The starting design is a nanobody that meets a largely helical surface of its target, an ImmA/IrrE family metallo-endopeptidase from Acidipropionibacterium.

Target sequence: MAAVTIRRMVERELVWPAGWRLSVETLTCGRGRCRWESRTVVLDRRCTPAEAQATLAHEAIHASRGPCPGWARAGEEATVHQLAARALISPAALASELEWSPDPRVIAWDLQVTGDLVDARLSSLDPAEHAQLWARTAHHRDEA

Starting nanobody: EVQLVESGGGLVQAGGSLRLSCVASGITFSDKMMAWYRQPPGNERDWVATIVIGLIKRADSVKGRFTVSRDNAKNTLYLQMNSLEPEDTATYYCWDYRRDIWGQGTLVTVSS

Backbone model:
């Protein structure tokens, strides 16, 4: 599970941080975290494949960016979440899913991510991406 | 402490109309993508309709009869169902796809 998930991250152009290890454990809360002292990303053993991919991408970006002071944590979490969504979900893949698979469960399943990452990707569309998405789905609007 | 509450279901004769509501508490609905599902008795949950970035997409079986809208000020998602058929009998759900949370559902029964 975890080794397959790391390979899929690399295939989506997200680089695993050098010198960091992965530990799979049963967590009391959350799906993952960074242990800074030991340079270890922790993944909850109960994650589905999609949750594991989303969590590993999120934590790997945290590890690459370094520790964050508590007063900045909320903004850092939002930034890392958006970076993970952009890394795992290409504009072309998102457009294809919205064109052919308008069921949110199918979209998340096909992309092998969690729904919160799909939401983050939709929220981070730049103007060119938005225009491309709209144009690609425009001839289908009358069918909706 | 996130909660989704569907309402507006009931017994209706074929050809009739109902409007379902879904109110979210503890979170704000995504303004990007929201969807309705239904589960007929003894069957799996089926996708009904999605509203996403200004587009409404609907399952073929409900096209022309159902539509989705939202009221962001009330944090409420709506499903307007017209020309109801007995095959529309199901428990209807909205879903917070970001948190993978379903509401309790609201039952719609369409009699012939």
């Amino acid at each position: 599970m975890a080794a397959v998930t790391i390979r899929r991250m690399v295939e989506r152009e997200l680089v695993w941080p050098a010198g960091w290890r992965l530990s799979v454990e049963t967590l009391t809360c959350g799906r993952g975290r960074c242990r800074w002292e030991s340079r270890t990303v922790v993944l909850d053993r109960r994650c589905t494949p999609a949750e594991a991919q989303a969590t590993l991408a999120h934590e790997a970006i945290h590890a690459s960016r370094g520790p964050c002071p508590g007063w900045a944590r909320a903004g850092e979490e939002a930034t890392v979440h958006q970076l993970a969504a952009r890394a795992l979900i290409s504009p072309a893949a998102l457009a294809s899913e919205l064109e052919w698979s308008p069921d949110p469960r199918v979209i998340a399943w096909d992309l092998q991510v969690t729904g919160d990452l799909v939401d983050a990707r939709l929220s981070s569309l730049d103007p060119a991406e938005h225009a491309q998405l709209w144009a690609r789905t425009a001839h289908h609007r009358d069918e909706a | 402490e996130v909660q989704l509450v569907e309402s507006g279901g009931g017994l209706v004769q074929a050809g009739g109309s109902l409007r379902l509501s879904c109110v979210a508490s503890g979170i704000t609905f995504s303004d990007k993508m929201m969807a309705w599902y239904r589960q007929p008795p003894g069957n799996e949950r089926d996708w009904v309709a999605t509203i996403v970035i200004g587009l409404i997409k609907r399952a073929d079986s409900v096209k022309g009869r159902f539509t989705v809208s939202r009221d962001n000020a009330k944090n409420t998602l709506y499903l307007q169902m017209n020309s109801l058929e007995p095959e529309d009998t199901a428990t209807y759900y909205c879903w917070d796809y970001r948190r993978d949370i379903w509401g309790q559902g609201t039952l719609v029964t369409v009699s012939s």

Residues are numbered sequentially along each chain, without an antibody numbering scheme. All structures and outcomes here are computed, and none has been checked by experiment.

The nanobody uses all three CDR loops and part of its framework. Its Met33, Ala35, Trp95 and Tyr97 gather around the target's Pro104, while framework residues Tyr37, Trp47 and Trp102 cover the target's stretch from Pro102 to Arg105. Ser30 and Tyr97 of the binder hydrogen-bond to the target's Asp119. CDR2 reaches across the target's Leu98 and Leu122 toward Leu133, Trp134 and Thr137.

Each step mutates the baseline, meaning the best design so far, and is compared with it.

## Step 1: K32F + G54P

In CDR1, Lys32 rests against the target's Leu122 and Ser123. In CDR2, Gly54 only grazes the target's Trp134.

The pair comes out far behind in the prediction and is dropped. The variant cannot be placed reliably on the target, so there are no new contacts to read. Phenylalanine removes a charge near the target's Asp119, and proline restricts a backbone that glycine leaves flexible. Either could be responsible.

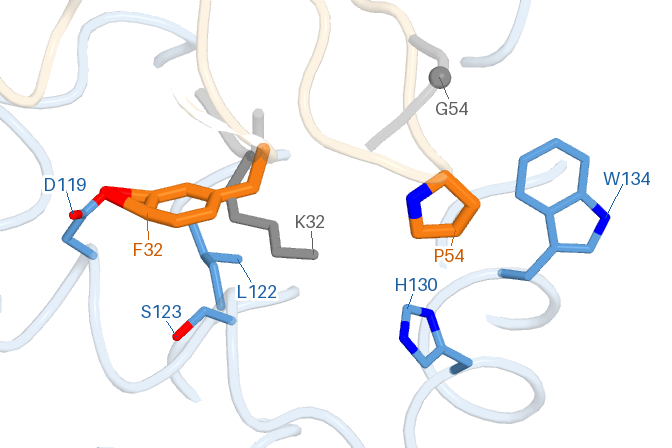
K32F + G54P near the target's Asp119, Leu122, Ser123 and Trp134, with old side chains in gray, new ones in orange and target residues in blue. The close-ups each come from a single predicted structure, whose polar contacts are dashed; the text follows the consensus of the predictions, so the two can differ.

## Step 2: G54L + R58A

Both CDR2 residues sit at the margin of the interface, Gly54 brushing the target's Trp134 and Arg58 its Ala144.

The prediction puts this variant well behind the baseline, with no dependable binding pose. The loop may need glycine's freedom at position 54, or it may miss the long side chain at 58. The step does not separate the two.

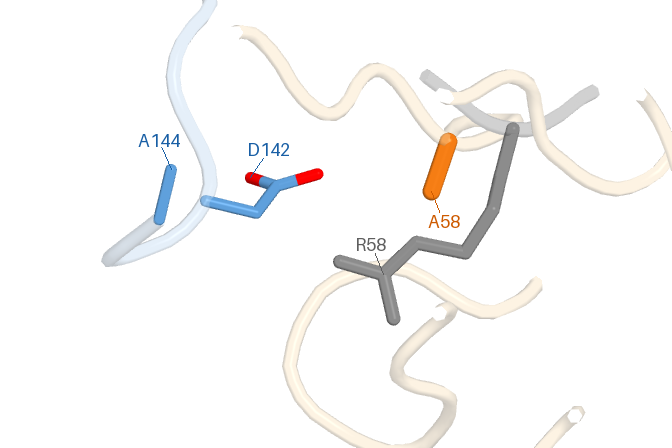
R58A beside the target's Asp142 and Ala144.

## Step 3: M33L

Met33 in CDR1 lies against the target's Pro104 and Leu122, in the middle of the interface.

On its own, this mutation comes out far behind, and the prediction finds no convincing pose. Leucine is similarly hydrophobic but branched and less flexible, so it may fit poorly with the rest of the interface as it now stands. Met33 stays for this baseline.

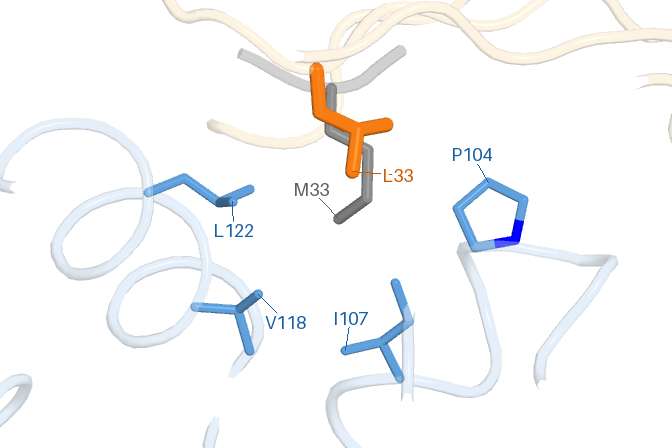
M33L among the target's Pro104, Ile107, Val118 and Leu122.

## Step 4: K32M + R58K

Lys32 touches the target's Leu122 and Ser123, and Arg58 has only a glancing contact with its Ala144.

Mild as the mutations look, the variant falls far behind in the prediction and has no trustworthy pose. Methionine keeps roughly the length of lysine without its charge. As in step 1, losing that charge near the target's Asp119 is a possible cause, but both steps carry a second mutation.

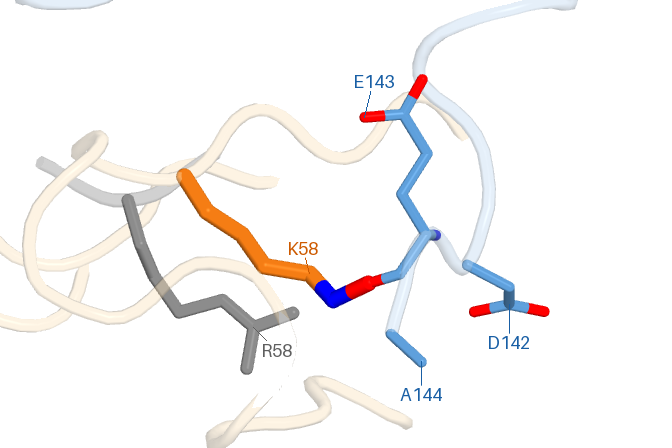
R58K next to the target's Asp142, Glu143 and Ala144.

## Step 5: S30G + L55I

Ser30 in CDR1 hydrogen-bonds to the target's Asp119. Leu55 in CDR2 leans on the target's Trp134, Thr137 and Arg141.

This pair also comes out far behind in the prediction. Gly30 makes no consistent contact, while Ile55 keeps the partners that leucine had. The binder's Lys32 trades its packing against Leu122 and Ser123 for a salt bridge to Asp119 and a hydrogen bond to Ser123, and its Met33 reaches the target's Ile107. Glycine may loosen CDR1, but these mixed gains and losses do not explain so large a drop.

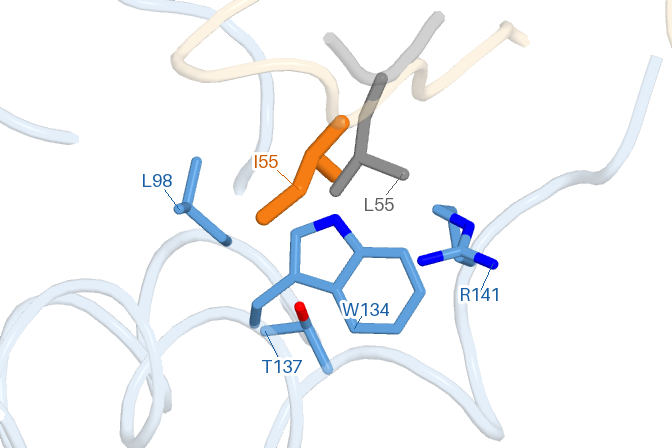
L55I with the target's Leu98, Trp134, Thr137 and Arg141.

## Step 6: Y97I + R98H

In CDR3, Tyr97 covers the target's Pro104, Gly115, Val118 and Asp119, and hydrogen-bonds to the last of these. Arg98 also lies against Asp119.

The prediction is about level, so the baseline is kept. Ile97 retains Gly115, Val118 and Asp119 but loses Pro104 and the hydrogen bond. His98 stays against Asp119 and forms a hydrogen bond of its own to it. One mutation may offset the other, or neither may matter much.

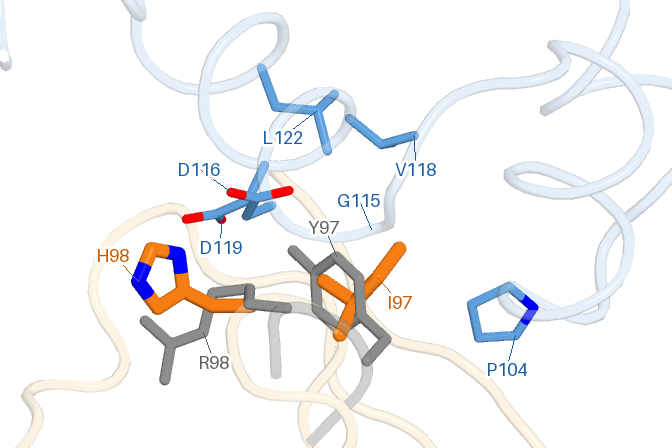
Y97I + R98H facing the target's Pro104, Gly115, Val118 and Asp119.

## Step 7: T50Y + G54W

Thr50 in CDR2 hydrogen-bonds to the backbone of the target's Pro102, and Gly54 just reaches its Trp134.

The variant trails far behind in the prediction, without a settled pose. Two large rings replace two small residues, so crowding is plausible, as is loss of the threonine's hydrogen bond. Proline, leucine and tryptophan at position 54 have all appeared in poor variants, though never alone.

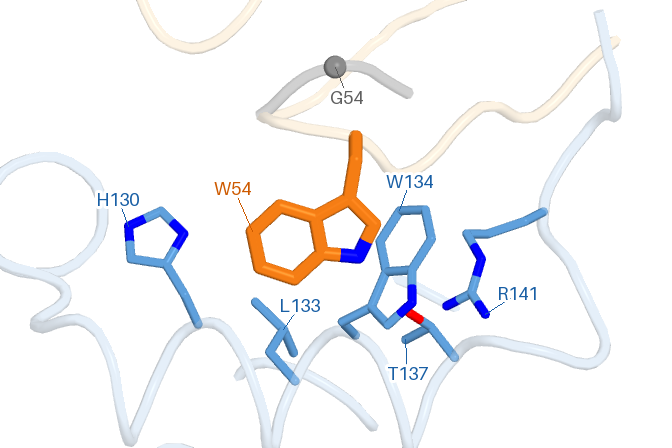
G54W near the target's His130, Leu133, Trp134, Thr137 and Arg141.

## Step 8: Y97F

This mutation removes only the hydroxyl of Tyr97, which hydrogen-bonds to the target's Asp119 while the residue lies across Pro104, Gly115 and Val118.

It comes out even with the baseline in the prediction and is not adopted. Phe97 touches the same target residues without the hydrogen bond. Together with step 6, this suggests that hydrophobic cover is enough here and the hydroxyl adds little.

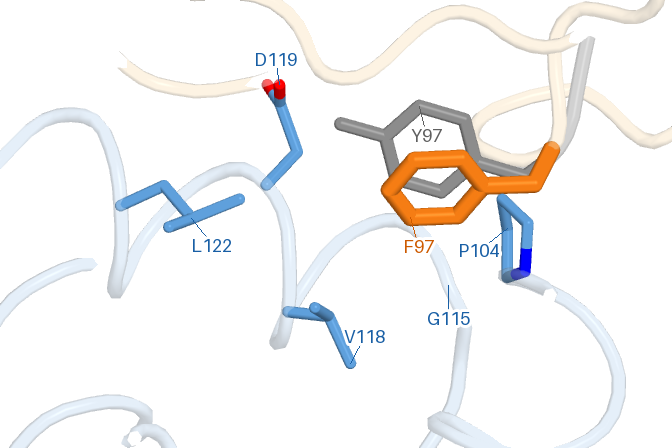
Y97F against the target's Pro104, Gly115, Val118 and Asp119.

## Step 9: R58I + W95D

Arg58 skims the target's Ala144. Trp95 in CDR3 sits against the target's Pro104 and Arg105.

Far behind is where the prediction leaves this pair, and no reliable complex forms. Aspartate might in principle pair with Arg105, but it replaces a broad ring with a small charged group beside a nonpolar proline. That is the likelier cause, although R58I cannot be excluded.

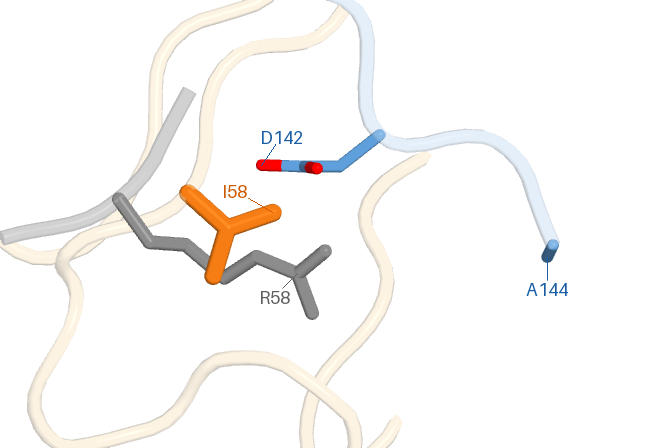
R58I alongside the target's Asp142 and Ala144.

## Step 10: R98E

Arg98 in CDR3 rests against the target's Asp119, with Asp116 nearby.

Reversing the charge sends the design far behind in the prediction, and its pose becomes uncertain. Glutamate is probably repelled by these aspartates. Histidine was tolerated here in step 6, alongside Y97I, so avoiding a negative charge seems more important than keeping arginine itself.

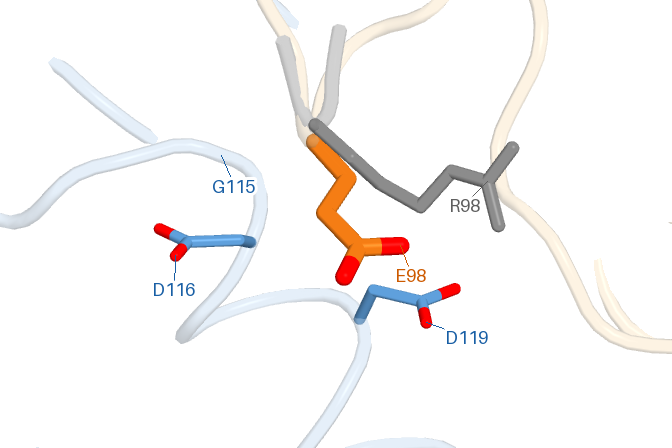
R98E laid onto the baseline's pose, near the target's Gly115, Asp116 and Asp119.

## Step 11: K57Y

Lys57 in CDR2 touches the target's Pro102.

The mutation comes out behind in the prediction and is set aside. Tyr57 keeps Pro102, adds the target's His140 and Thr137, and hydrogen-bonds to the threonine. Elsewhere, the binder's Lys32 loses Leu122, Val52 loses Leu98 and Leu55 loses Thr137. The ring appears to find a useful site, but in this background the cost to other contacts may outweigh it.

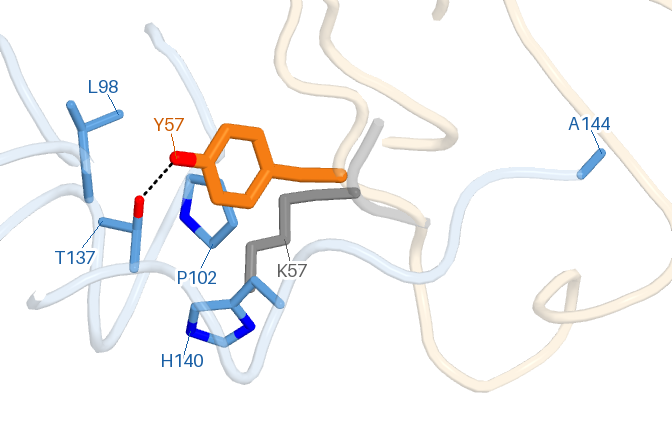
K57Y among the target's Leu98, Pro102, Thr137 and His140.

## Step 12: M33L + K57Y

The mutations of steps 3 and 11 now come together. Met33 touches the target's Pro104 and Leu122, and Lys57 its Pro102.

The combination comes out ahead in the prediction and becomes the baseline. Leu33 keeps methionine's partners, adds Val118 and Asp119, and makes a backbone hydrogen bond with Asp119. Tyr57 lies among the target's Leu98, Pro102, Thr137, His140 and Arg141, again hydrogen-bonding to Thr137.

Other binder residues adjust. Arg58 forms a backbone-to-backbone hydrogen bond with the target's His140, and framework Lys63 bonds to the backbone of His139. Lys32 leaves Leu122 and Ser123 for a salt bridge with Asp119, while Ser30 loses its bond to that aspartate.

Each mutation was harmful alone, so the gain belongs to the pair. A plausible reading is that together they allow a slightly shifted seating that neither supports separately.

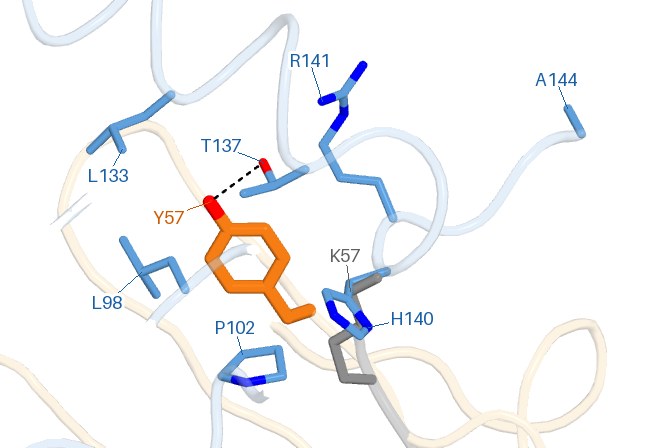
K57Y with the target's Leu98, Pro102, Leu133, Thr137, His140 and Arg141.

## Step 13: D31I

Asp31 in CDR1 makes only faint contact with the target's Ser123.

Against the new baseline, the variant comes out far behind in the prediction and has no credible pose. So slight a contact does not explain this. Aspartate may help shape the loop, or isoleucine may be ill suited to an exposed position.

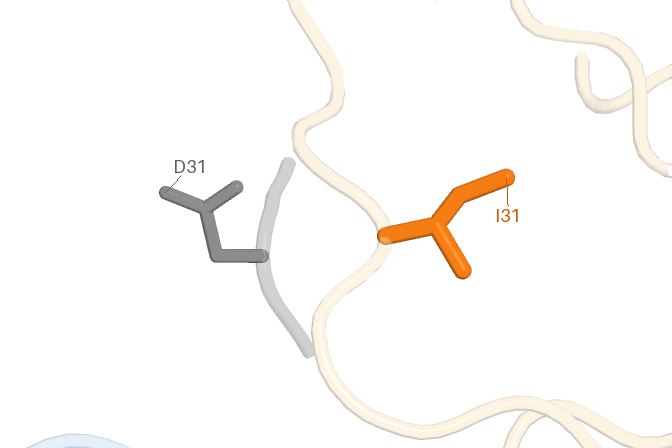
D31I, with no target residue close enough to be drawn.

## Step 14: L33H + Y57R

Leu33 contacts the target's Pro104, Val118, Asp119 and Leu122. Tyr57 spans the target's Leu98, Pro102, Thr137, His140 and Arg141.

Replacing both puts the design far behind, and the prediction no longer settles on a pose. Histidine brings polarity into a mostly hydrophobic patch, and arginine brings a positive charge close to the target's Arg141. Either or both could be at fault.

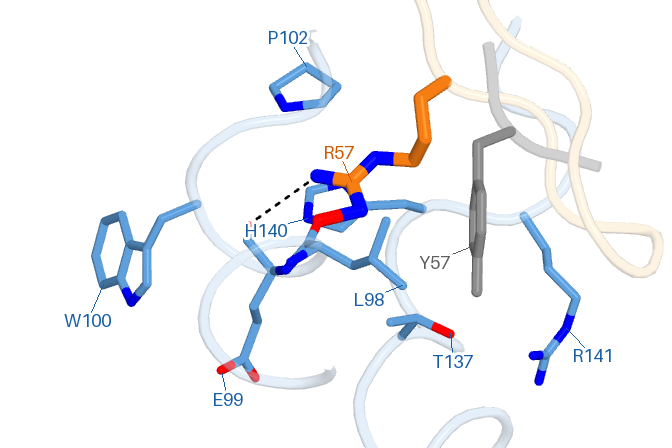
Y57R near the target's Leu98, Pro102, Thr137, His140 and Arg141.

## Step 15: A35V + I53H

Ala35 in CDR1 touches the target's Pro104. Ile53 in CDR2 now rests against its Ser123.

The prediction has this pair well behind the baseline. Val35 still touches Pro104, and His53 makes a backbone hydrogen bond with the target's His130. The binder's Leu55 gains His130 and Arg98 gains Asp116. However, Lys32 loses its salt bridge to Asp119, Leu33 loses Val118 and Thr50 loses Pro104. Central contacts seem to be traded for peripheral ones, through valine's extra bulk, histidine's new placement or both.

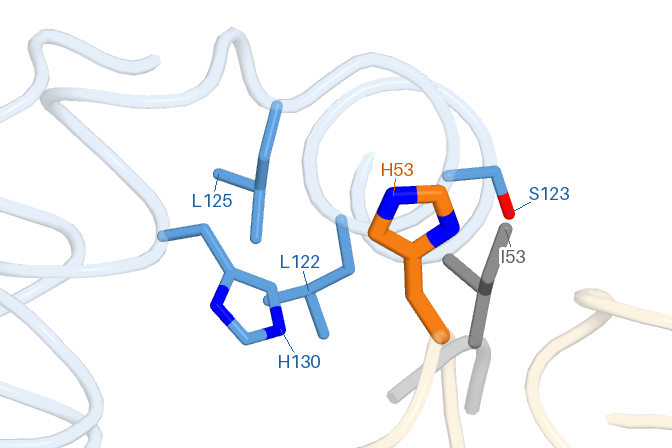
I53H beside the target's Leu122, Ser123, Leu125 and His130.

## Step 16: R58Y

In this baseline, Arg58 lies against the target's Asp142 and forms a salt bridge with it, while its backbone hydrogen-bonds to that of His140.

Tyrosine comes out ahead in the prediction and is carried forward. Tyr58 gives up the salt bridge but keeps the backbone bond and the contact with Asp142. The binder's Lys63 now also reaches the target's Arg141 and Asp142. An exposed salt bridge is often worth little, and the ring may provide a firmer surface for this target loop while letting Lys63 approach.

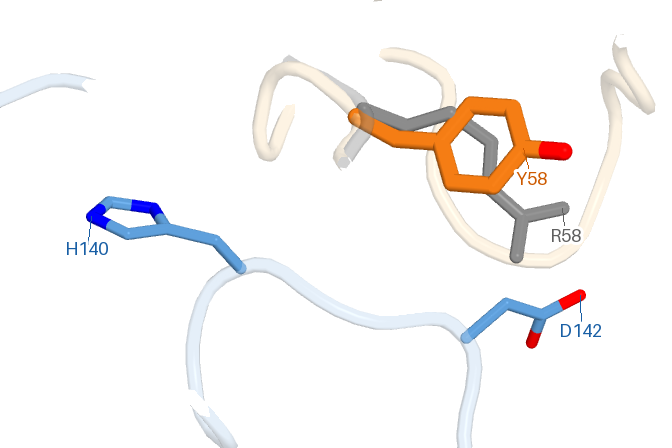
R58Y next to the target's His140 and Asp142.

## Step 17: Y57D

Tyr57 touches the target's Pro102, Thr137, His140 and Arg141, and hydrogen-bonds to Thr137.

Aspartate comes out far behind in the prediction, with no reliable pose, and the tyrosine stays. Although its charge could complement Arg141, aspartate is probably too short and polar to fill the space between Pro102 and His140.

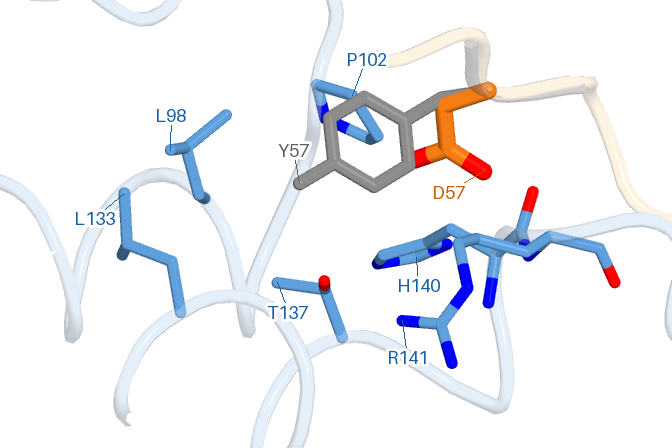
Y57D laid onto the baseline's pose, among the target's Pro102, Thr137, His140 and Arg141.

## The final design and what the target wants

The best design is that of step 16, carrying M33L + K57Y + R58Y. It comes out far ahead of the start in the prediction, and its interface is modelled with confidence.

Final nanobody: EVQLVESGGGLVQAGGSLRLSCVASGITFSDKLMAWYRQPPGNERDWVATIVIGLIYYADSVKGRFTVSRDNAKNTLYLQMNSLEPEDTATYYCWDYRRDIWGQGTLVTVSS

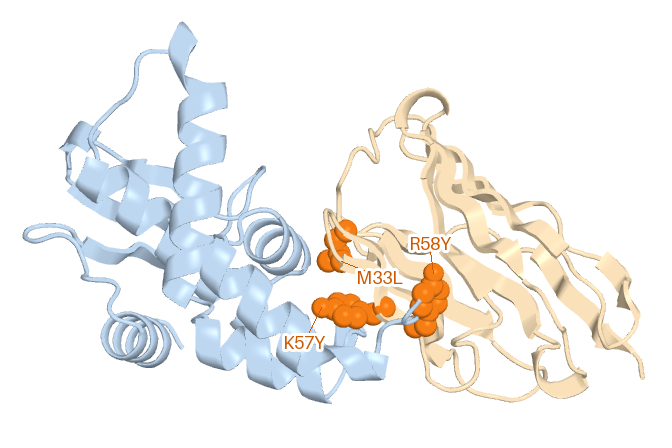
The whole final complex, with the target in pale blue, the binder in pale orange and the side chains that differ from the start as orange spheres.

The predictions favor hydrophobic and aromatic cover over the target's stretch from Pro102 to Arg105. The binder's Leu33, Ala35, Trp47, Trp95 and Trp102 provide it, with hydrogen bonds from Tyr37 to Asp103 and from Thr50 to the Pro102 backbone. Binder Asp100 adds a salt bridge to Arg105. Variants that enlarge positions 35 or 50, or put polar residues at 33 or 95, fare badly, though each includes another mutation.

Around the target's Asp116 and Asp119, the predictions favor positive or neutral partners. The binder's Lys32 makes the salt bridge, a negative charge at 98 is to be avoided, and position 97 appears content with a hydrophobic side chain lacking a hydroxyl.

Toward the target's Thr137 to Asp142, they favor tyrosines at binder positions 57 and 58, supported by Lys63. Tyr57 helps only together with Leu33, so the two should be kept as a pair, and aspartate at 57 should be avoided. Asp31 and, less certainly, Gly54 are best left alone despite how little of the target they touch.